Designing a minibinder for a Rhodopirellula nucleoid-associated protein

The target is a nucleoid-associated protein from Rhodopirellula sp.

Target sequence: MFKGLGNLGNIASMVGALQQLPDKMQELNERMKSERVNASSGCGTVHVSMNGVGHVEEVKIAGDLTGENLEHAIRDATNAAGAAAKQLYAEAMGQMARDMDLNLPGIDNILTNLTGGS

Starting 76-residue minibinder: SIKMLARRLVRILDELIPRLEAKGERFRPAAEEAKEVKREAEEMAAAEEDNDDEASQEELMRLPTKTFALLVALFQ

A model of the two together, with the target as the first chain:
């Protein structure tokens, strides 16, 4: 257990990275708007395309479902796409943090909360 | 020095707080937390002695983590 030596350089690097973070977050969010995930209902009838910030880009219905079965399939595909979009965003955020050399205590917990399944 | 790094965090939080407040009532808890983190950083920056021991470094390190989470929240 060594001592109060040598960590100030690491802390200084992290504070410097935080100063860059607003610009990096803006860049990340713009990139996420162009990234896409796709999901389908369990039955395969409904397909949803969503971007990395959670905007639905396309819904395609490729079958004859009607009524409640169709409504369930739409909900199912949409929720699956939302989970995938949250994962995509969290992975991109984690990569950005690693690229910025952010070695913050508890950072993994912050990034994990972005991937929550609701 | 810890005091110098704490002053840099205060400057970052000074920019963050009004942006959180401008986002509306949903962001008021985050703005209040950012003010709390800023007060902690100000106390470390105002410390009479420049004490860079391990305990003080560990205390300071908690503040960048909280600041990161608040910055991420701003862009959500």
């Amino acid at each position: 257990m060594f001592k109060g030596l040598g960590n100030l350089g690491n802390i200084a690097s992290m504070v410097g990275a935080l100063q860059q973070l607003p610009d990096k977050m803006q860049e990340l969010n713009e990139r996420m708007k162009s990234e896409r995930v796709n999901a389908s209902s369990g039955c395969g009838t409904v397909h949803v395309s969503m971007n990395g910030v959670g905007h639905v880009e396309e819904v395609k219905i490729a079958g004859d479902l009607t009524g409640e079965n169709l409504e369930h399939a739409i909900r199912d595909a949409t929720n699956a796409a939302g989970a995938a979009a949250k994962q995509l965003y969290a992975e991109a955020m984690g990569q950005m943090a690693r690229d910025m050399d952010l070695n913050l205590p508890g950072i993994d917990n912050i990034l994990t909360n972005l991937t929550g399944g609701s | 020095s810890i005091k110098m790094l704490a002053r840099r965090l205060v400057r970052i939080l000074d920019e963050l707080i009004p942006r959180l407040e401008a986002k509306g009532e949903r962001f008021r808890p985050a703005a209040e937390e950012a003010k709390e983190v800023k007060r902690e950083a100000e106390e470390m920056a105002a410390a009479e002695e420049d004490n860079d021991d391990e305990a003080s470094q560990e205390e300071l390190m908690r503040l960048p983590t909280k600041t990161f989470a608040l910055l991420v929240a701003l862009f959500q």

All structures and outcomes here are computed predictions, not laboratory measurements.

Each step is compared with the baseline, the best design so far, and its edits carry forward only if they improve on it. The first, P64A+L71R, is predicted to leave affinity about the same. In the binder's third helix, A64 only grazes the target, as proline does. R71 keeps leucine's contact with target L21, reaches P22 and hydrogen bonds to the backbone of L18. Losses elsewhere, including the hydrogen bond from binder T65 to the backbone of target P105, may offset those gains.

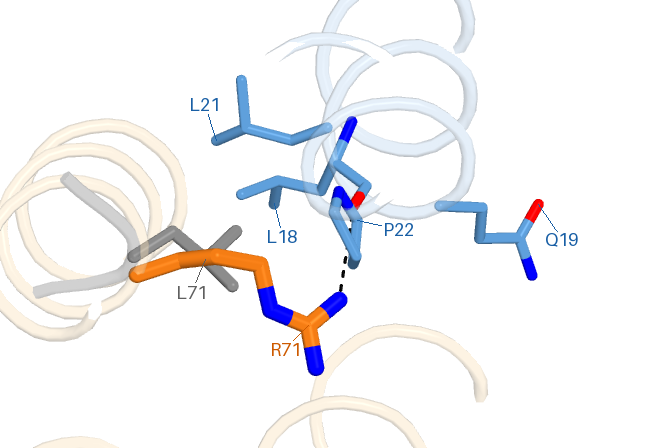
L71R beside target L18, Q19, L21 and P22, with the old side chain gray, the new one orange and target residues blue. Each close-up shows one of several predicted models, with close polar atoms joined by dashes; the discussion ignores those that don't recur across predictions.

Were the binder to take on L9F+F68V, the predicted result would be weaker binding. In the first helix, F9 adds target I11 and L18 to its contact with V15. But binder F68 lies against a broad hydrophobic patch, and the smaller valine loses target L102, I107 and I110. That loss plausibly outweighs the gain, though binder I12 also slips off target L18.

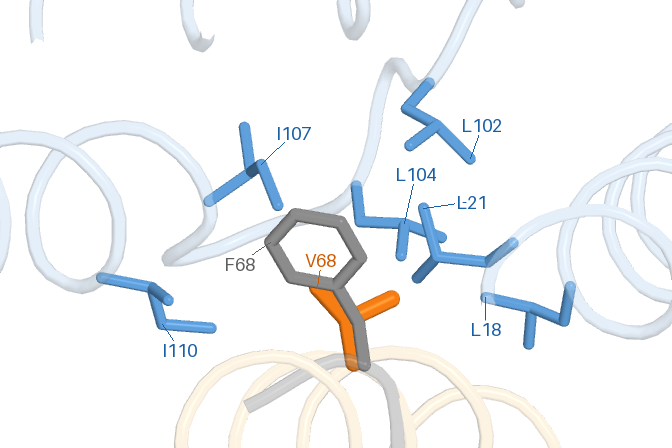
F68V with target L18, L21, L102, L104, I107 and I110.

F75S+Q76E is predicted to weaken binding sharply. At the end of the baseline's third helix, F75 rests against target P22, M25 and Q26, with its backbone hydrogen bonded to N29, while binder Q76 hydrogen bonds to target Y89. The variant has no reliable bound structure. Removing the large ring is a likely cause, but the new charge next door could also contribute.

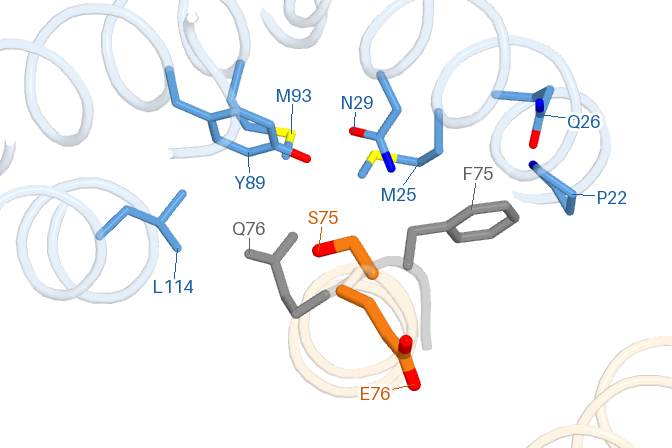
F75S+Q76E laid onto the baseline's pose, near target P22, M25, Q26, N29 and Y89.

The I12L+A69M edits compromise predicted affinity. Binder position 12 still meets target L18 and Q19, and position 69 still meets target I110. The hydrogen bond from binder T65 disappears, but it also does so in the neutral first step, so the contacts do not readily explain this result.

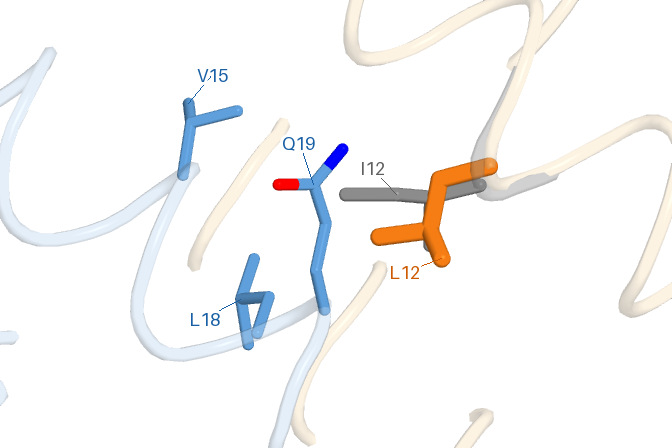
I12L beside target V15, L18 and Q19.

With L5M+F75I, the expected result is a large loss of binding. In the baseline, L5 on the first helix nestles against target L8, I11 and A12. The variant cannot be placed with confidence, so its contacts are unknown. Both replacements are hydrophobic, which suggests that shape matters too: a branched isoleucine may be a poor substitute for the flat ring of F75.

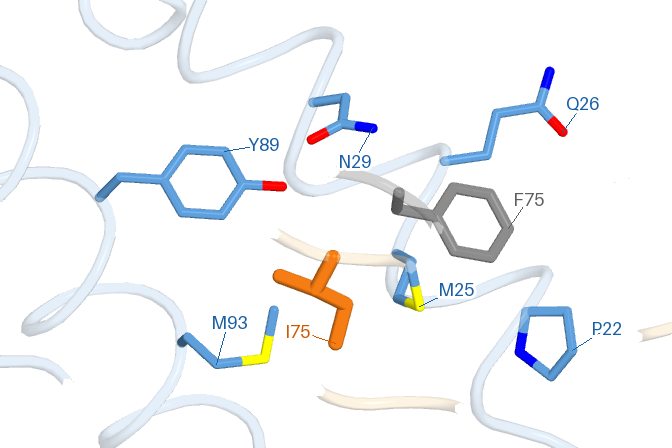
F75I with target P22, M25, Q26, N29, Y89 and M93.

D52G+F75H is predicted to weaken binding. Glycine removes a binder loop contact with target L8. Histidine keeps target P22 and M25 and the backbone hydrogen bond to N29, but loses Q26. Its smaller, more polar ring may cover this surface less well than phenylalanine, although the loop edit could share the blame.

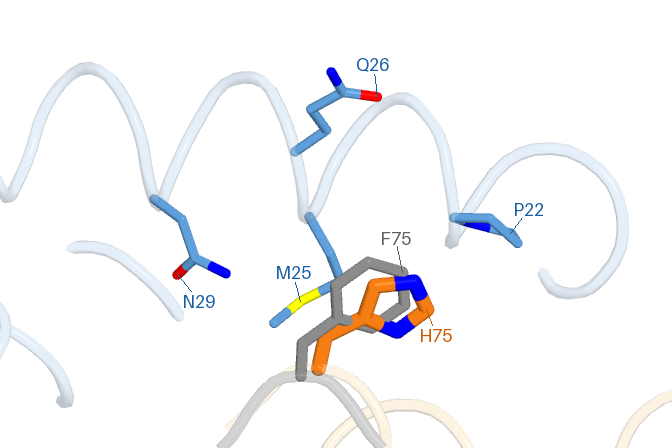
F75H against target P22, M25, Q26 and N29.

The I12S+M61K edits lower predicted affinity. Binder S12 gives up isoleucine's packing against target L18 and only brushes Q19. On the third helix, K61 retains methionine's contacts with target I11, M14 and P105, but brings a charge to these nonpolar neighbors. Either change could be costly, and a new hydrogen bond from binder Q57 to target N7 apparently does not compensate.

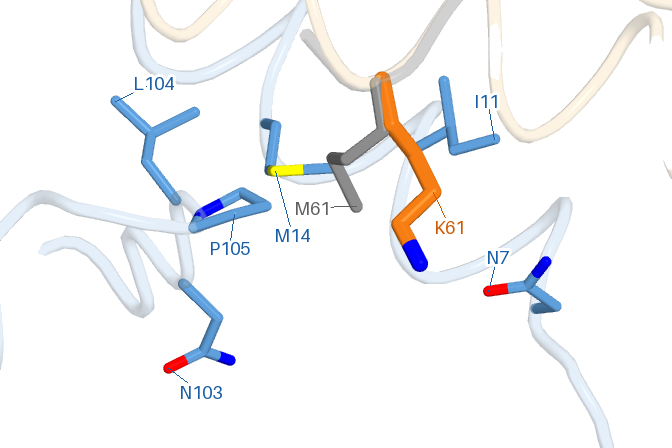
M61K among target N7, I11, M14, L104 and P105.

Were the binder to adopt R8N+Q57W, modelled binding would fall steeply. Baseline R8 lies along target V15 and hydrogen bonds to Q19, while binder Q57 touches target N7 and L8. No trustworthy complex emerges for the variant. Asparagine may be too short to do arginine's two jobs, or tryptophan too bulky for its spot early in the third helix.

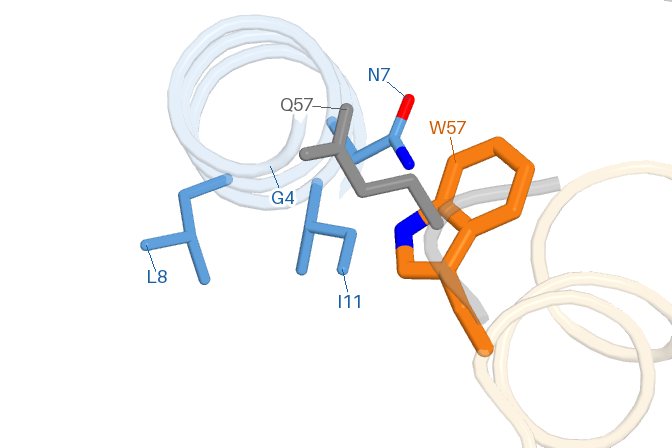
Q57W near target G4, N7, L8 and I11.

L9D+L60F is predicted to weaken binding greatly. The binder's original leucines meet a nonpolar stretch of target helix, L9 against V15 and L60 against I11. The variant's placement is again uncertain. Burying a charged aspartate is generally expensive and may be the trouble here, though phenylalanine could also crowd the interface.

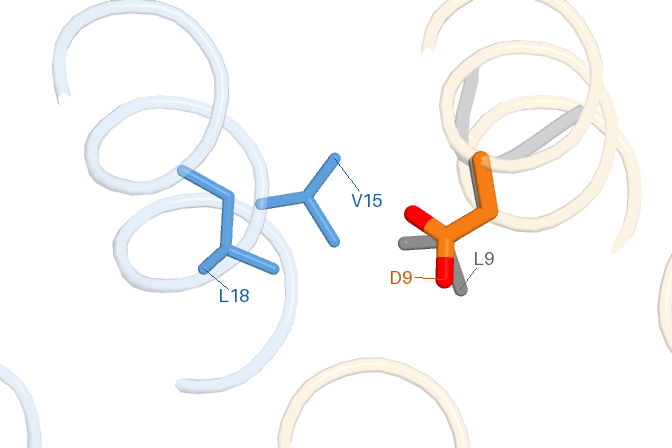
L9D laid onto the baseline's pose, beside target V15 and L18.

The F68H+L71Y edits severely compromise predicted affinity. Binder H68 holds on to target L18 and L104 but loses L21, L102, I107 and I110. Binder Y71 keeps target L21 and adds P22. As with valine, position 68 covers less of the hydrophobic patch, and histidine's polarity probably makes the match poorer still.

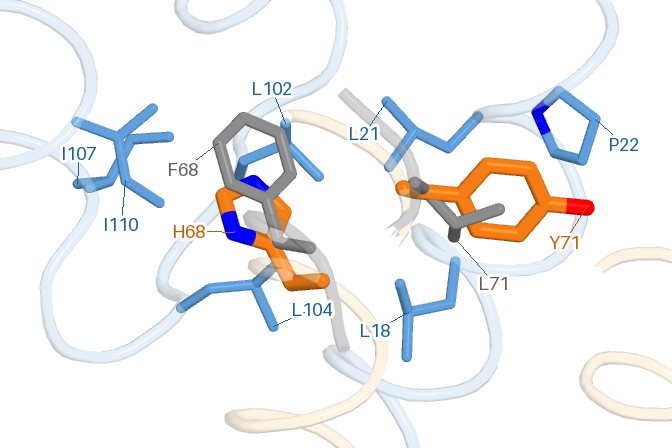
F68H+L71Y with target L18, L21, P22, L102, L104, I107 and I110.

Taking on P64K+F68Y would bring a large predicted loss of binding. The binder shifts on the target. Where P64 skims target V15, L18 and L104, K64 hydrogen bonds to N7 and lies against N10, I11 and M14. Binder Y68 hydrogen bonds to the backbone of target P105 and G106 but leaves most of the hydrophobic patch. The new polar bonds seem a poor trade for that packing.

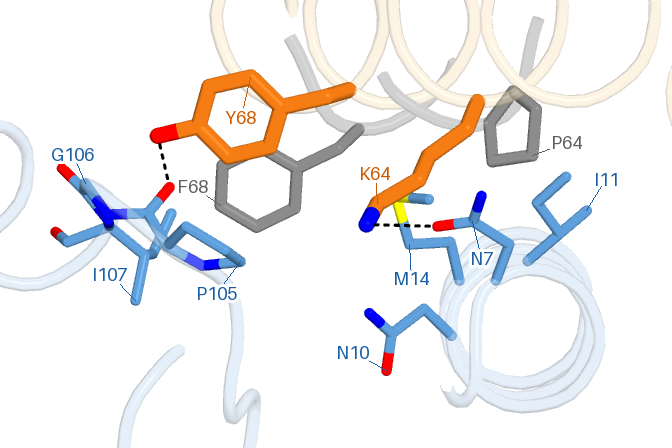
P64K+F68Y with the old binder laid onto the new pose, near target N7, N10, I11, M14, P105 and G106.

In the calculations, R19N+F75M weakens binding. On the binder's first helix, N19 loses arginine's faint contact with target P22. Binder M75 keeps target P22, M25 and the backbone bond to N29 but, like histidine, misses Q26. A flexible hydrophobic chain may only partly replace the phenyl ring, though this step does not separate the two edits.

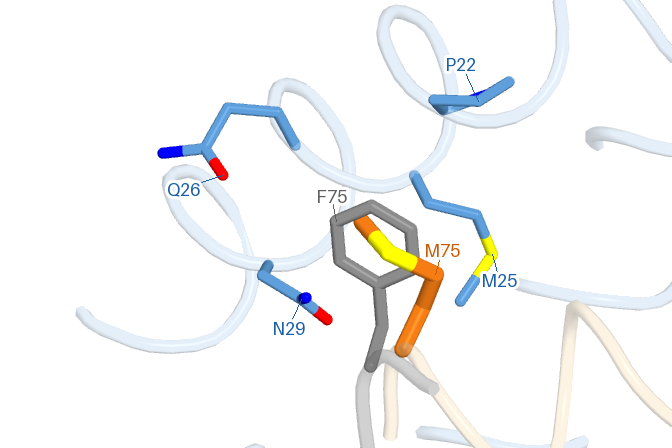
F75M against target P22, M25, Q26 and N29.

The P64E+A69Q edits cut predicted affinity sharply. The binder shifts, with E64 hydrogen bonding to target N7 and N10, and Q69 losing alanine's contact with target I110. Binder M61 also leaves target I11. The resemblance to the P64K step suggests that a charge of either sign at position 64 draws the binder toward polar partners and out of its original seat, although neither edit is tested alone.

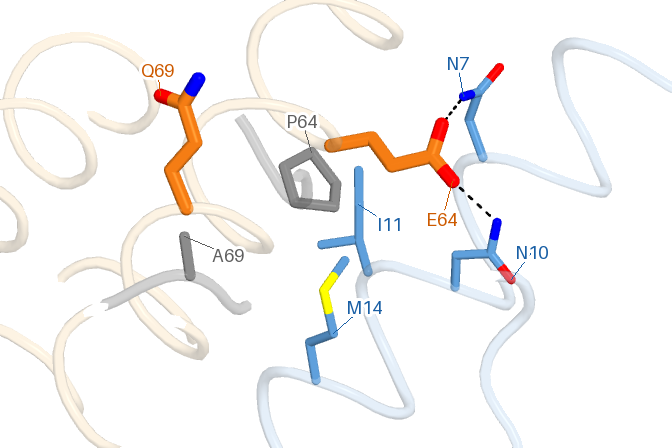
P64E+A69Q with the old binder laid onto the new pose, near target N7, N10, I11 and M14.

Were the binder to carry F68S+L71F, it would be expected to bind less well. S68 abandons the hydrophobic patch and hydrogen bonds to the backbone of target P105. The binder moves, and F71 now covers target L18, L102 and L104 as well as L21. The new ring may be partly standing in for the old one, which could explain a milder loss than with F68H+L71Y.

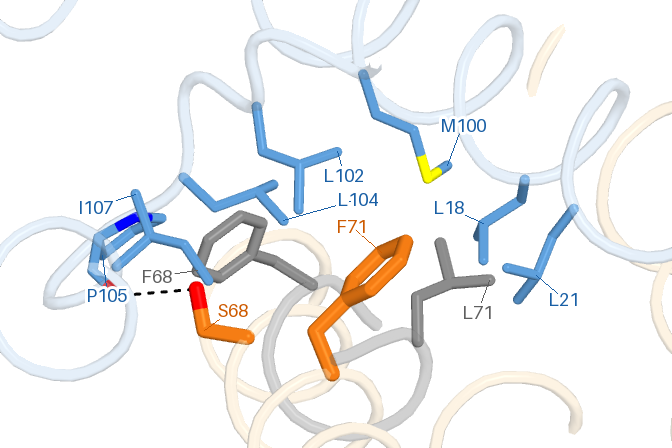
F68S+L71F with the old binder laid onto the new pose, near target L18, L21, L102, L104 and P105.

L71Y+Q76W is predicted to weaken binding. Binder Y71 again adds target P22, while the terminal W76 exchanges a hydrogen bond to target Y89 for packing against Y89 and L114. Binder L9 loses target V15, and binder T65 loses its hydrogen bond. The larger rings reach more surface, but perhaps at the expense of the fit elsewhere.

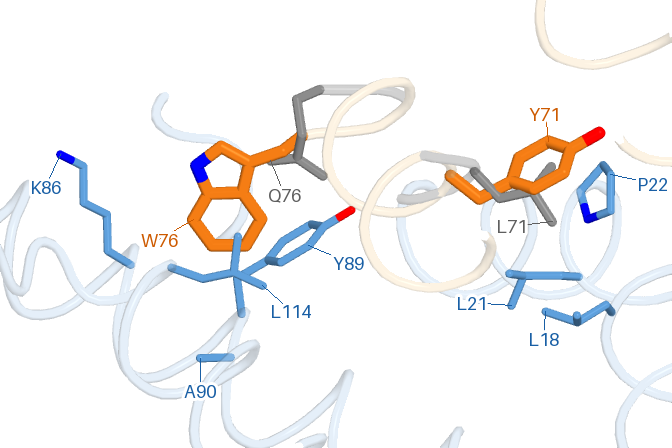
L71Y+Q76W with target L18, L21, P22, Y89 and L114.

The I2V+E54Y edits leave predicted affinity essentially intact. Binder position 2 only grazes target L8 with either side chain, and position 54, early in the third helix, has no lasting target contact before or after. Such peripheral sites probably have little influence. The baseline is still the starting design.

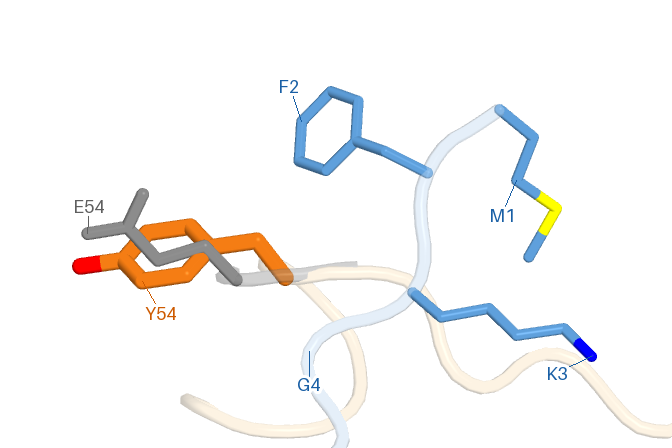
E54Y with target M1, F2, K3 and G4.

Were the binder to take on E15P+D52S, the predicted result would be improved binding, and this pair becomes the baseline. The contacts do not explain why. Position 15 in the first helix makes no steady target contact either way, and S52 in the loop gives up target L8. Binder L5 gains target V15, but binder Q57 loses target L8 and T65 loses its hydrogen bond. Proline tends to disturb helices, so a subtle change in binder shape is possible, but neither edit can be credited alone.

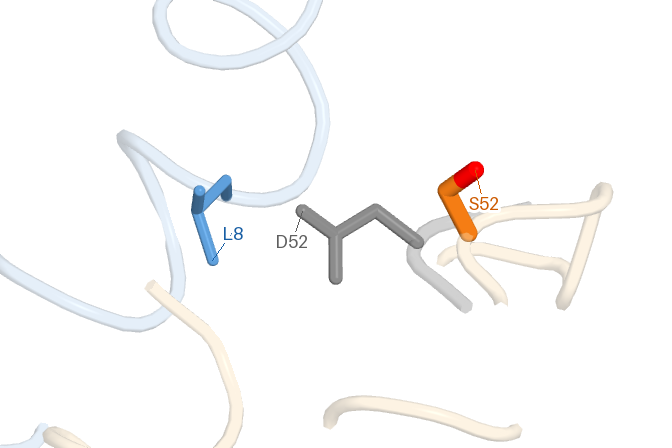
D52S beside target L8.

Added to that baseline, L9V+P64M is predicted to strengthen binding, and both edits are kept. Where proline makes only glancing contact, binder M64 settles against target I11, M14, V15, L18 and L104. Its long, flexible, uncharged side chain plausibly fills a nonpolar gap. The smaller V9 draws back from target V15 and may make room for it. Binder F68 loses target L104, but T65 regains its hydrogen bond, and binder I2 and Q57 pick up target L8 and I11, respectively.

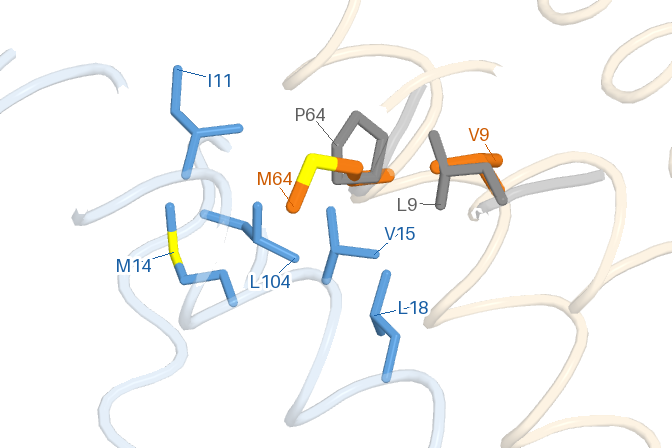
L9V+P64M among target I11, M14, V15, L18 and L104.

The best design overall carries L9V+E15P+D52S+P64M. It is predicted to bind far better than the starting design, and its interface is modelled with confidence.

Final sequence: SIKMLARRVVRILDPLIPRLEAKGERFRPAAEEAKEVKREAEEMAAAEEDNSDEASQEELMRLMTKTFALLVALFQ

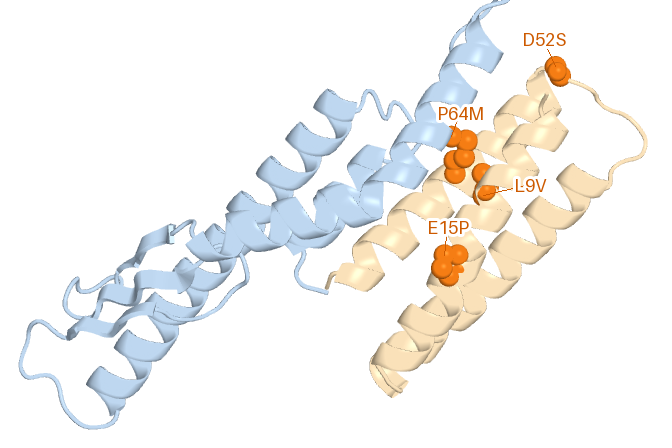
The whole final complex, with the target pale blue, the binder pale orange and side chains that differ from the start as orange spheres.

For this target, the predictions favor a largely hydrophobic face on the binder's third helix, anchored by two phenylalanines. F68 covers target L18, L21, L102, I107 and I110, and F75 covers target P22, M25 and Q26. Every step that replaces either fares worse, even with another ring or hydrophobic side chain. At binder position 64 they favor methionine, a long nonpolar side chain that reaches target I11, M14, V15, L18 and L104, paired with a small valine at position 9. Because all edits come in pairs, these preferences are inferences.

Around that core, the favored design keeps nonpolar L5, I12, L60 and M61 against the target's helical stretch from I11 to Q19. Hydrogen bonds join binder R8 to target Q19, binder T65 to the backbone of target P105, and binder Q76 to target Y89. Binder P15 and S52 help as a pair, for reasons that remain unclear. The predictions argue against shrinking either phenylalanine or making it more polar, against charges at binder positions 9, 61 and 64, and against gaining hydrogen bonds at the cost of hydrophobic packing.